A walk through swaps in a minibinder against a helix-turn-helix regulator

The target is a helix-turn-helix transcriptional regulator from Pseudomonadota, possibly just one domain of it: MSRALRLTQLLQLLRRHRRPVAGQVLAEALGISLRTLYRDIATLQAQGAEIEGEPGIGYVLRPGFMLPPLMFSTEEIEALVLGTRWVAGRSDARLGQAAANALAKISAVLPQELRDELDAIPLLV

The starting binder is an 89-residue miniprotein: GLEERLAFAQELARNYKIIKANAQELLKVADEAFAEIKRTTGSEAQLAEDRRKYEEFKTLLKNMILQSENMIELNEQDIADLKAMIAAQ

This is the structural model for those sequences.
Amino acid sequence: MSRALRLTQLLQLLRRHRRPVAGQVLAEALGISLRTLYRDIATLQAQGAEIEGEPGIGYVLRPGFMLPPLMFSTEEIEALVLGTRWVAGRSDARLGQAAANALAKISAVLPQELRDELDAIPLLV
Amino acid sequence: GLEERLAFAQELARNYKIIKANAQELLKVADEAFAEIKRTTGSEAQLAEDRRKYEEFKTLLKNMILQSENMIELNEQDIADLKAMIAAQ
């Protein structure tokens, strides 16, 4: 499971409970260590998630309504472009065009910095 | 204000729905492309390379779909909460 997917699952867990949840409970639910959980919490907080918490009390996601918009890593964007180009290079023109169209629609709704990364990725396929 | 936050959550939900739908389309296209490659490629070395690329792309797309589904759910919960708060003003 990618780190980004784990982070979104952590957000869902926190939002579902709506009250402070012990770190041990969160870590067990995600199948990770407490150390990984604390690192994930810190990552989400650095990205603007309003997570409050202390050891022994637990963690809660406050209703700040400012969820992190950047859920895809540079590696995931690169993989998306390379996979799309693989289709175009190894299959017929119909499938290649369908893949290009789907990629363009995804690109159109990405945050600007991810769109810029997508446009800058060299052909390696 | 609350209306501006509502609009933000609605835009995110819309954008993740677009990402999900097109990642699903890419997954369908990738499945069709690999099926054709299996029928037409005679070189075992080339087929092994294509299978690796297909599996990597498929894994990415499934993760993108799941991430998008999670973000849609989170934002739709925010939308419902914000609408209730606005109605209570």
């Amino acid at each position: 499971m990618s780190r980004a997917l784990r982070l979104t699952q952590l957000l869902q867990l926190l939002r579902r409970h709506r009250r402070p949840v012990a770190g041990q409970v969160l870590a067990e639910a995600l199948g990770i260590s407490l150390r990984t959980l604390y690192r994930d919490i810190a990552t989400l907080q650095a990205q603007g998630a309003e997570i409050e918490g202390e050891p022994g009390i637990g963690y809660v996601l406050r209703p700040g309504f400012m969820l992190p918009p950047l859920m895809f890593s540079t590696e995931e964007i690169e993989a998306l472009v390379l996979g799309t180009r693989w289709v175009a290079g190894r299959s017929d023109a119909r499938l290649g065009q369908a893949a290009a169209n789907a990629l363009a629609k995804i690109s159109a709704v990405l945050p600007q910095e991810l769109r810029d990364e997508l446009d800058a990725i060299p052909l390696l396929v | 204000g609350l209306e501006e936050r509502l609009a933000f959550a609605q835009e995110l939900a819309r954008n993740y729905k677009i990402i999900k739908a097109n990642a699903q389309e890419l997954l369908k296209v990738a499945d069709e492309a690999f099926a054709e490659i299996k029928r037409t490629t005679g070189s075992e070395a080339q087929l092994a390379e294509d299978r690796r690329k297909y599996e990597e792309f498929k894994t990415l797309l499934k993760n993108m779909i799941l991430q998008s589904e999670n973000m849609i759910e989170l934002n739709e919960q925010d939308i419902a909460d914000l609408k209730a708060m606005i109605a209570a003003q």

The binder lays two helices across a largely hydrophobic site. At its centre, the target's loop from P63 to F72 offers greasy side chains and backbone groups that can hydrogen-bond. Nearby are a target helix carrying L5, T8, Q12 and R15, another carrying L80, W86 and R90, and a stretch from L95 to V109. Nothing here is measured in a lab: both the structures and the verdict on each swap are computed. Each trial builds on the current lead, initially the starting binder.

Trial 1 adds E36Q to the binder, which should leave binding no different. The glutamate sits near the target's like-charged D92, whereas the neutral glutamine hydrogen-bonds to that residue's side chain and backbone. The chemistry looks friendlier, but a few contacts elsewhere lapse, and the swap is not kept.

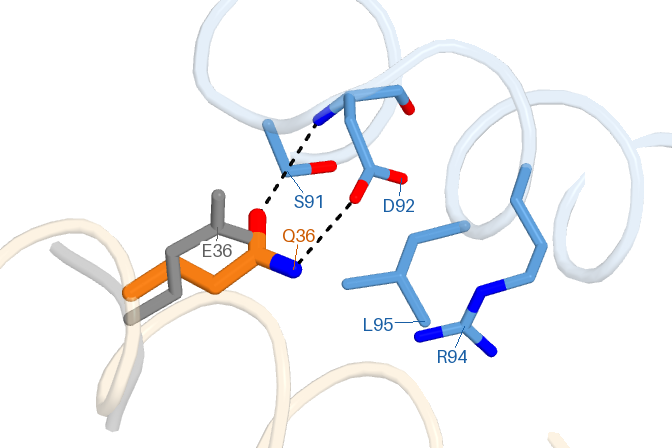
Binder swap E36Q near the target's D92 and R94, with the old side chain gray, the new one orange and target residues blue. Each close-up shows one of several predicted models, with close polar atoms joined by dashes; some don't hold up in repeat predictions, and the text doesn't count them.

Trial 2 sets D50E against the current lead, and predicted binding is indistinguishable. The binder's aspartate hydrogen-bonds to target W86 and forms a salt bridge with target R90. The longer glutamate keeps only the bond to W86, suggesting that the bridge is dispensable.

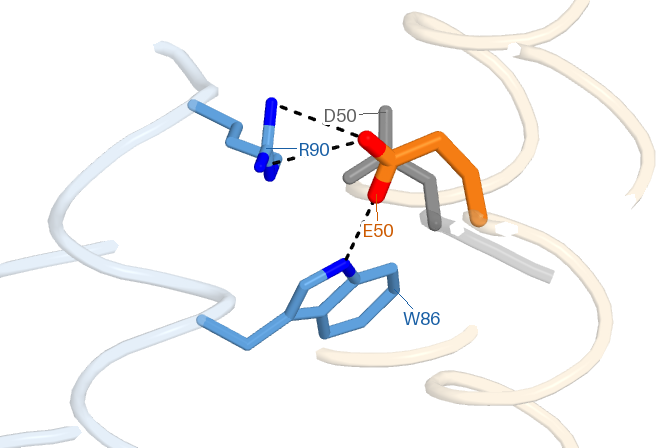
Binder swap D50E beside the target's W86 and R90.

Trial 3 makes N22Y, which according to the prediction binds much as the current lead does. Both side chains rest against the target's A102, K105 and I106, so the ring fits but finds no new partner.

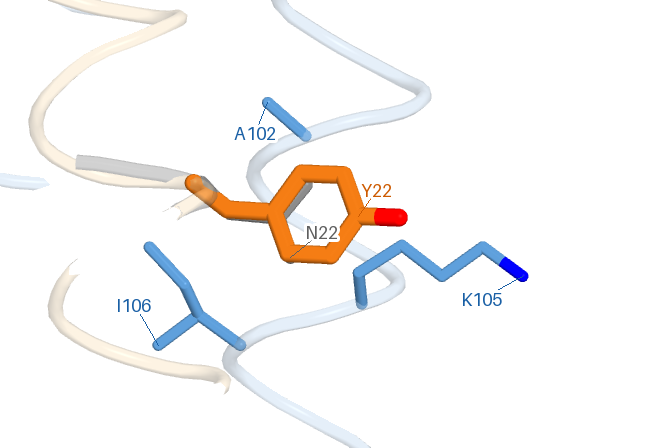
Binder swap N22Y with the target's A102, K105 and I106.

Trial 4 introduces V29F and F57N, and the modelled complex is about as tight as before. Binder position 29 extends its reach from target L95 to A98 and A99, while position 57 gives up target L80, T84 and V87, keeping only G83. A gain may offset a loss, but neither swap is tested alone.

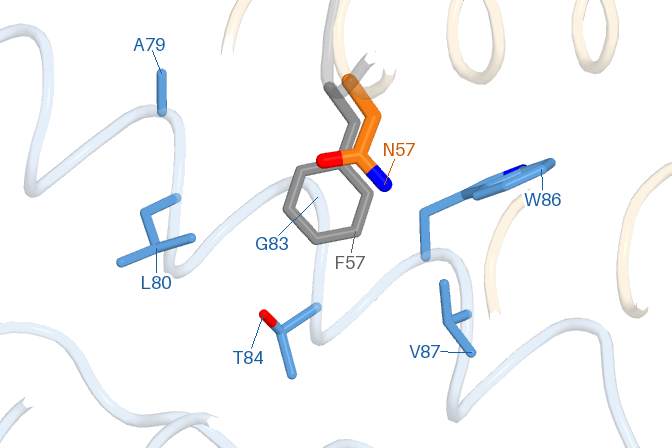
Binder swap F57N among the target's L80, G83, T84 and V87.

Trial 5, E32I, is expected to leave the binder just as able to bind. Isoleucine still touches target L95 but cannot keep the glutamate's salt bridge to target R94, another charge pair that seems to matter little.

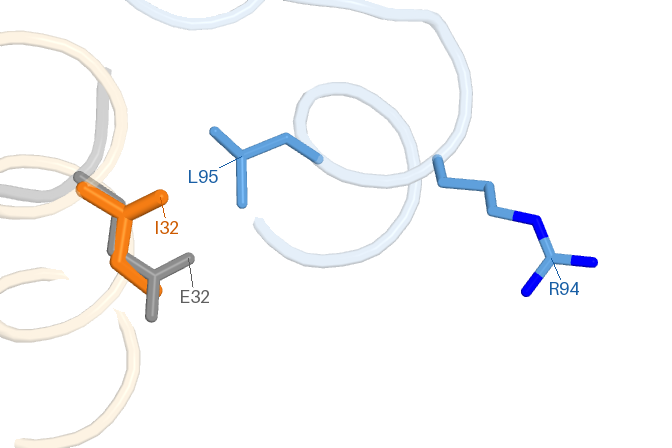
Binder swap E32I beside the target's R94 and L95.

Trial 6 adds N75L and D81E, which should make no real difference to binding. The leucine settles against target L67, which the asparagine only brushes, while the glutamate loosens the aspartate's contact with target F65. The starting binder remains the current lead.

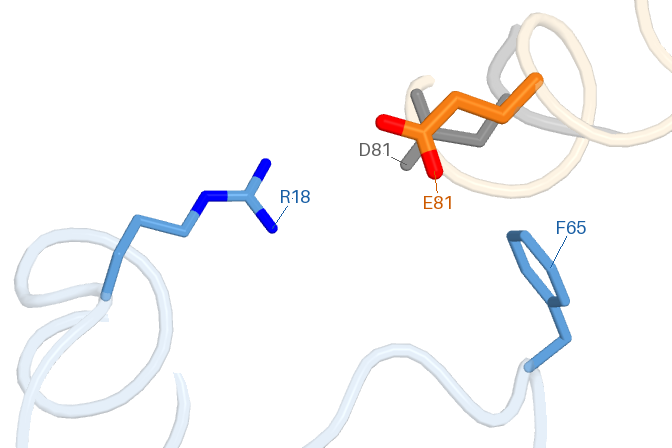
Binder swap D81E near the target's R18 and F65.

Trial 7 compares I18V plus E73D with the current lead, and computed binding is much the same. Both side chains shorten, yet valine still reaches target V109 and aspartate still hydrogen-bonds to target Q12.

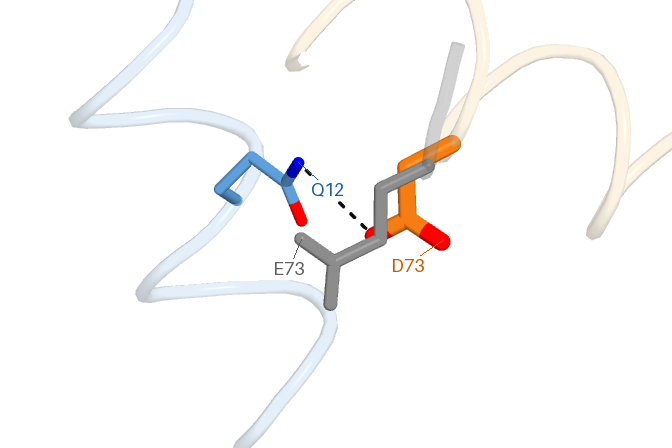
Binder swap E73D beside the target's Q12.

Trial 8 combines F8Y and D78N, and the variant is predicted to bind better than the current lead. Tyrosine keeps the phenylalanine's contact with target M66 and adds hydrogen bonds to the backbone of target L67 and P68. Asparagine trades the aspartate's salt bridge with target R15 for hydrogen bonds to the backbone of target G64 and F65. The binder's R5 also engages target E50 and G64.

Both new side chains carry hydrogen-bond donors that the old ones lack, which plausibly suits the loop's exposed backbone. Neither can take sole credit, and both are carried forward.

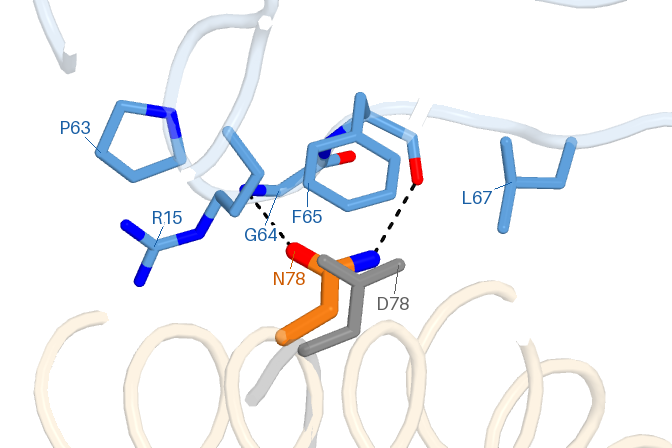
Binder swap D78N with the target's R15, G64 and F65.

Trial 9 introduces E36Q into this new lead, and the modelled complex is no tighter or weaker. Glutamine again replaces a like-charge encounter with a hydrogen bond to target D92. With the same result in both backgrounds, that repulsion probably costs little.

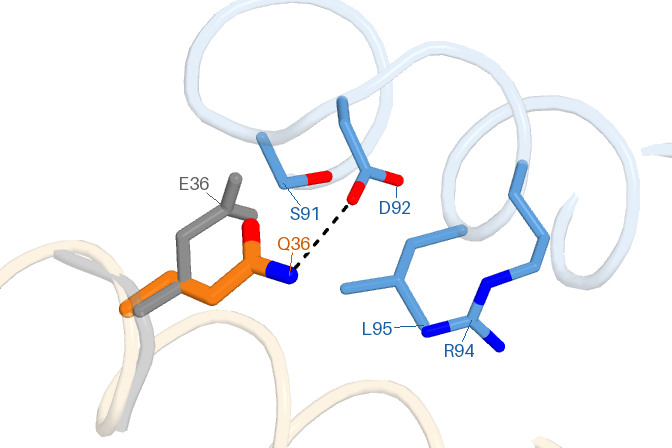
Binder swap E36Q beside the target's S91 and D92.

Trial 10, N15M with I18V, is expected to leave the binder's hold unchanged. Both positions stay on target V109. The methionine also reaches target L70, but the binder's L12 loses that same partner, so the contact may simply change hands.

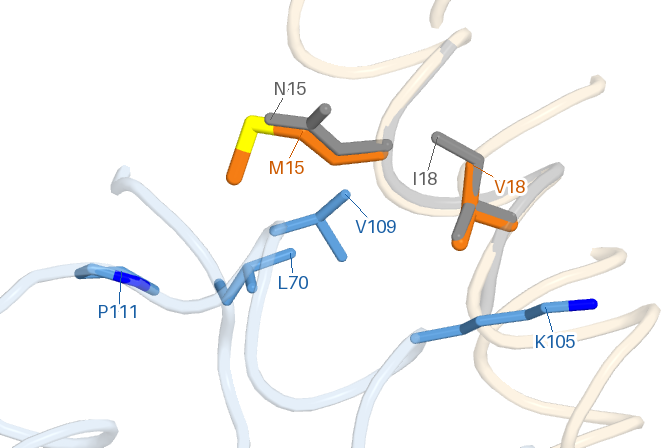
Binder swaps N15M and I18V near the target's L70 and V109.

Trial 11 adds L74G, which should make binding weaker. The binder's leucine nestles among target L11, R15, F65 and L67, linking a helix to the loop. Glycine has no side chain to fill that space and tends to destabilize helices. The binder's Y16 also loses its hydrogen bond to the backbone of target M71. The swap is dropped.

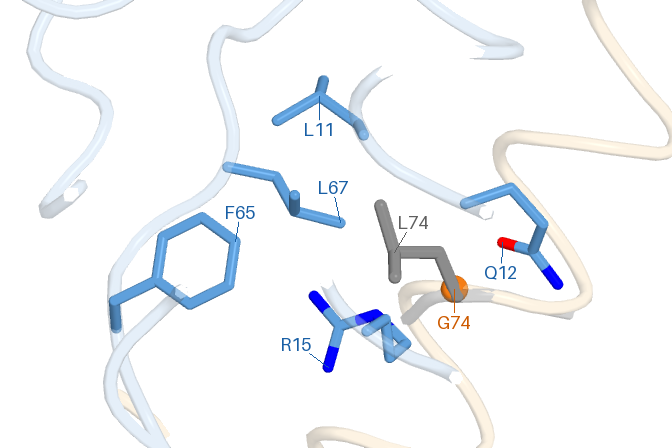
Binder swap L74G among the target's L11, R15, F65 and L67.

Trial 12 sets S68F against the current lead, and predicted binding is inferior. The serine only grazes target F72, whereas phenylalanine presses on both F72 and L70. However, binder Y16 again loses its backbone bond, so the ring may be crowding the loop out of position. Added contact need not mean a better fit.

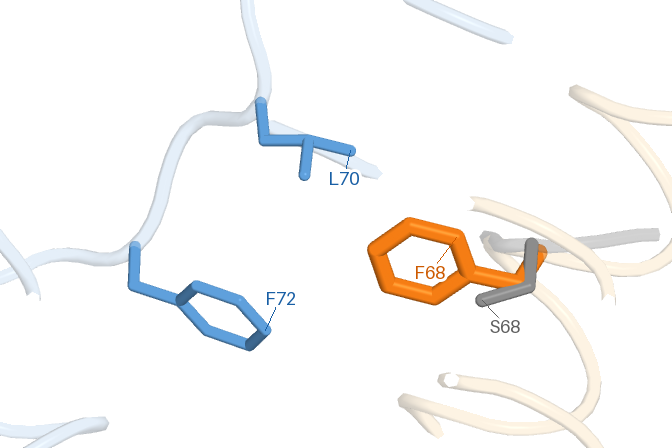
Binder swap S68F beside the target's L70 and F72.

Trial 13 pairs Y16M with Y54V, and the prediction has it binding worse than the current lead. The binder's Y16 lies against target L70 and F72 and bonds to the backbone of target M71, while methionine finds no lasting contact. Valine at 54 still touches target W86, as the tyrosine does. Position 16 is the likelier cause, though the pairing leaves this unproven.

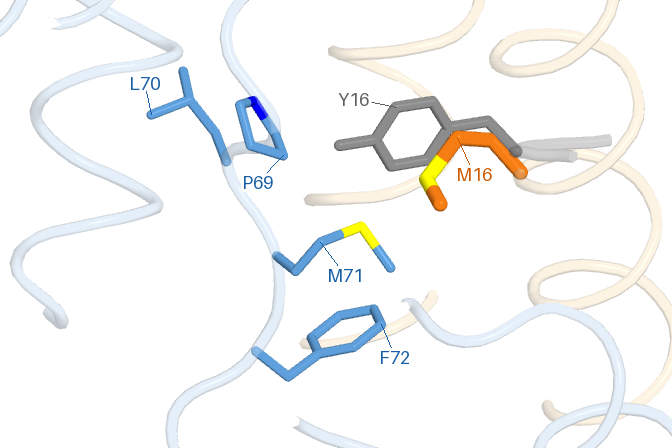
Binder swap Y16M along the target's P69, L70, M71 and F72.

Trial 14 introduces E36M and L82W, and the modelled complex is weaker. Methionine replaces the like-charge encounter by resting on target S91 and D92. Tryptophan spreads from the leucine's partner, target G64, onto F65 and M66, and hydrogen-bonds to the G64 backbone. Meanwhile the binder's R5 loses its salt bridge to target E50. The large ring may disturb its neighbours, but the contacts do not settle which swap is responsible.

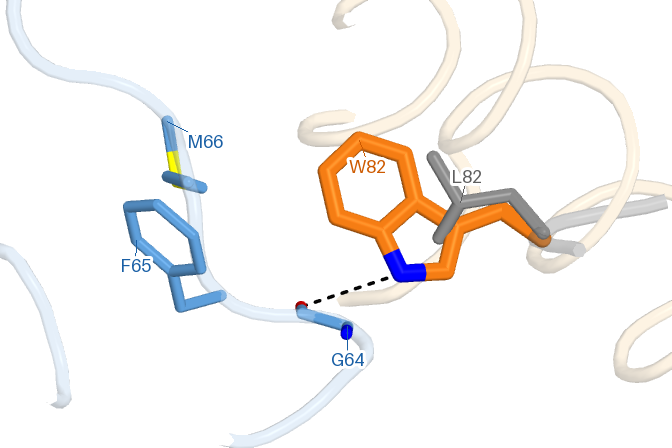
Binder swap L82W with the target's G64, F65 and M66.

Trial 15, Q67V, is expected to leave the binder better able to bind. Valine keeps the glutamine's contacts with target A4, L5 and F72, giving up target T8 and a hydrogen bond to target E76. The binder's N63 now bonds to target S2 and E76, and its N70 to target Q12. A compact nonpolar side chain probably suits this greasy niche and lets polar neighbours settle. Binder Y8 loses its bond to target P68, which therefore seems optional. The swap joins the current lead.

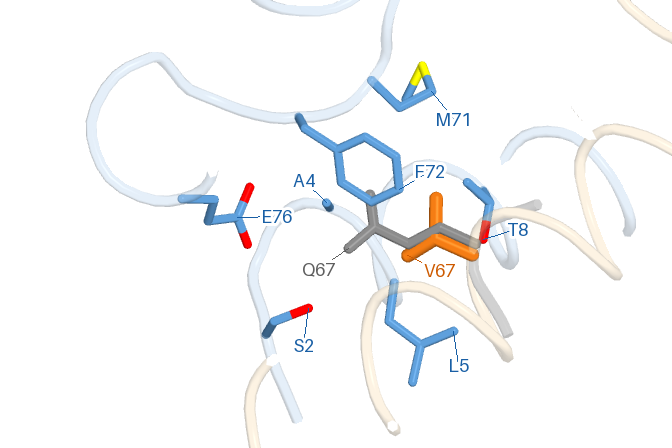
Binder swap Q67V among the target's A4, L5, F72 and E76.

Trial 16 adds M71R to the binder, which should make binding far weaker. The binder's methionine sits against the target's T8 and the target's own M71. Arginine hydrogen-bonds to target T8 and the P68 backbone and touches L67, but it brings a charge into largely nonpolar surroundings with no acidic partner. Binder Y16 also loses its hold on target M71 and F72. The cost of burying that charge and disturbing the loop likely outweighs the new bonds.

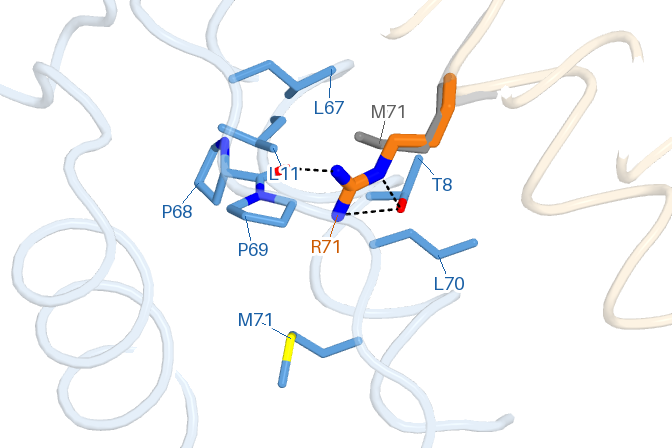
Binder swap M71R with the target's T8, L67, P68 and M71.

Trial 17 compares A30M with the current lead, and computed binding is indistinguishable. Methionine leans on target V87, which alanine scarcely reaches, but the binder's A33 and F34 lose their contacts with target V87 and W86. The packing seems merely redistributed, and the swap is left out.

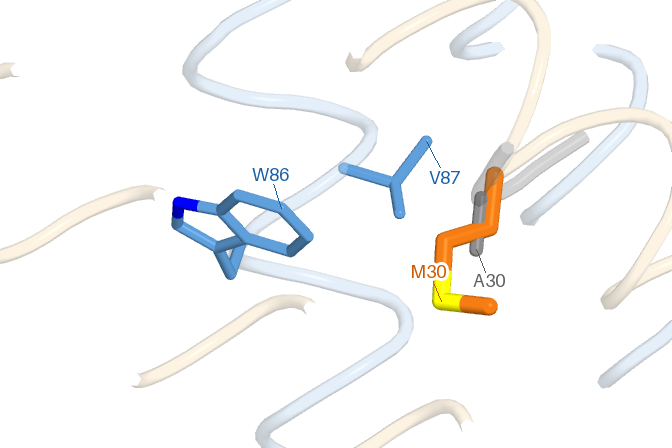
Binder swap A30M near the target's W86 and V87.

The best design overall carries F8Y, D78N and Q67V. It has a confidently modelled interface and is predicted to bind far better than the start: GLEERLAYAQELARNYKIIKANAQELLKVADEAFAEIKRTTGSEAQLAEDRRKYEEFKTLLKNMILVSENMIELNEQNIADLKAMIAAQ

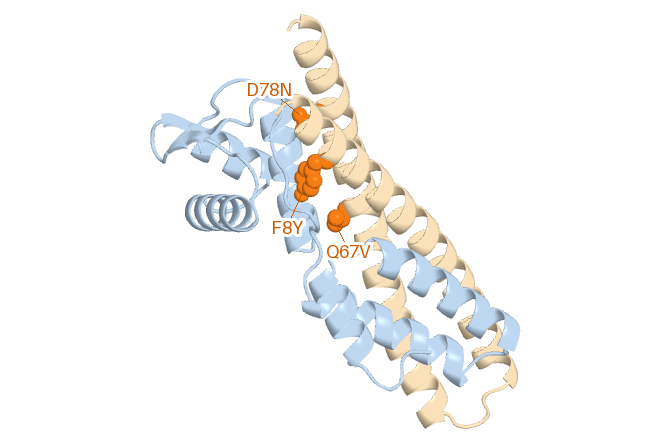
The whole final complex, with the target pale blue, the binder pale orange and the side chains changed from the start as orange spheres.

The predictions favor a binder that holds the target's G64 to F72 loop by its backbone and packs neatly beside it. That means tyrosine at binder position 8 together with asparagine at 78, and probably tyrosine at 16, whose backbone bond disappears in several weaker variants. They also favor nonpolar side chains between the loop and the target's first helix: a compact valine at binder position 67, methionine at 71 and leucine at 74.

The binder's contacts toward target W86 through V109 appear more forgiving, with no predicted gain from the swaps tried there, including those at its acidic positions 32, 36 and 50. The changes to avoid lie near the loop: arginine at binder position 71 above all, glycine at 74, a bulky ring at 68 and possibly another at 82.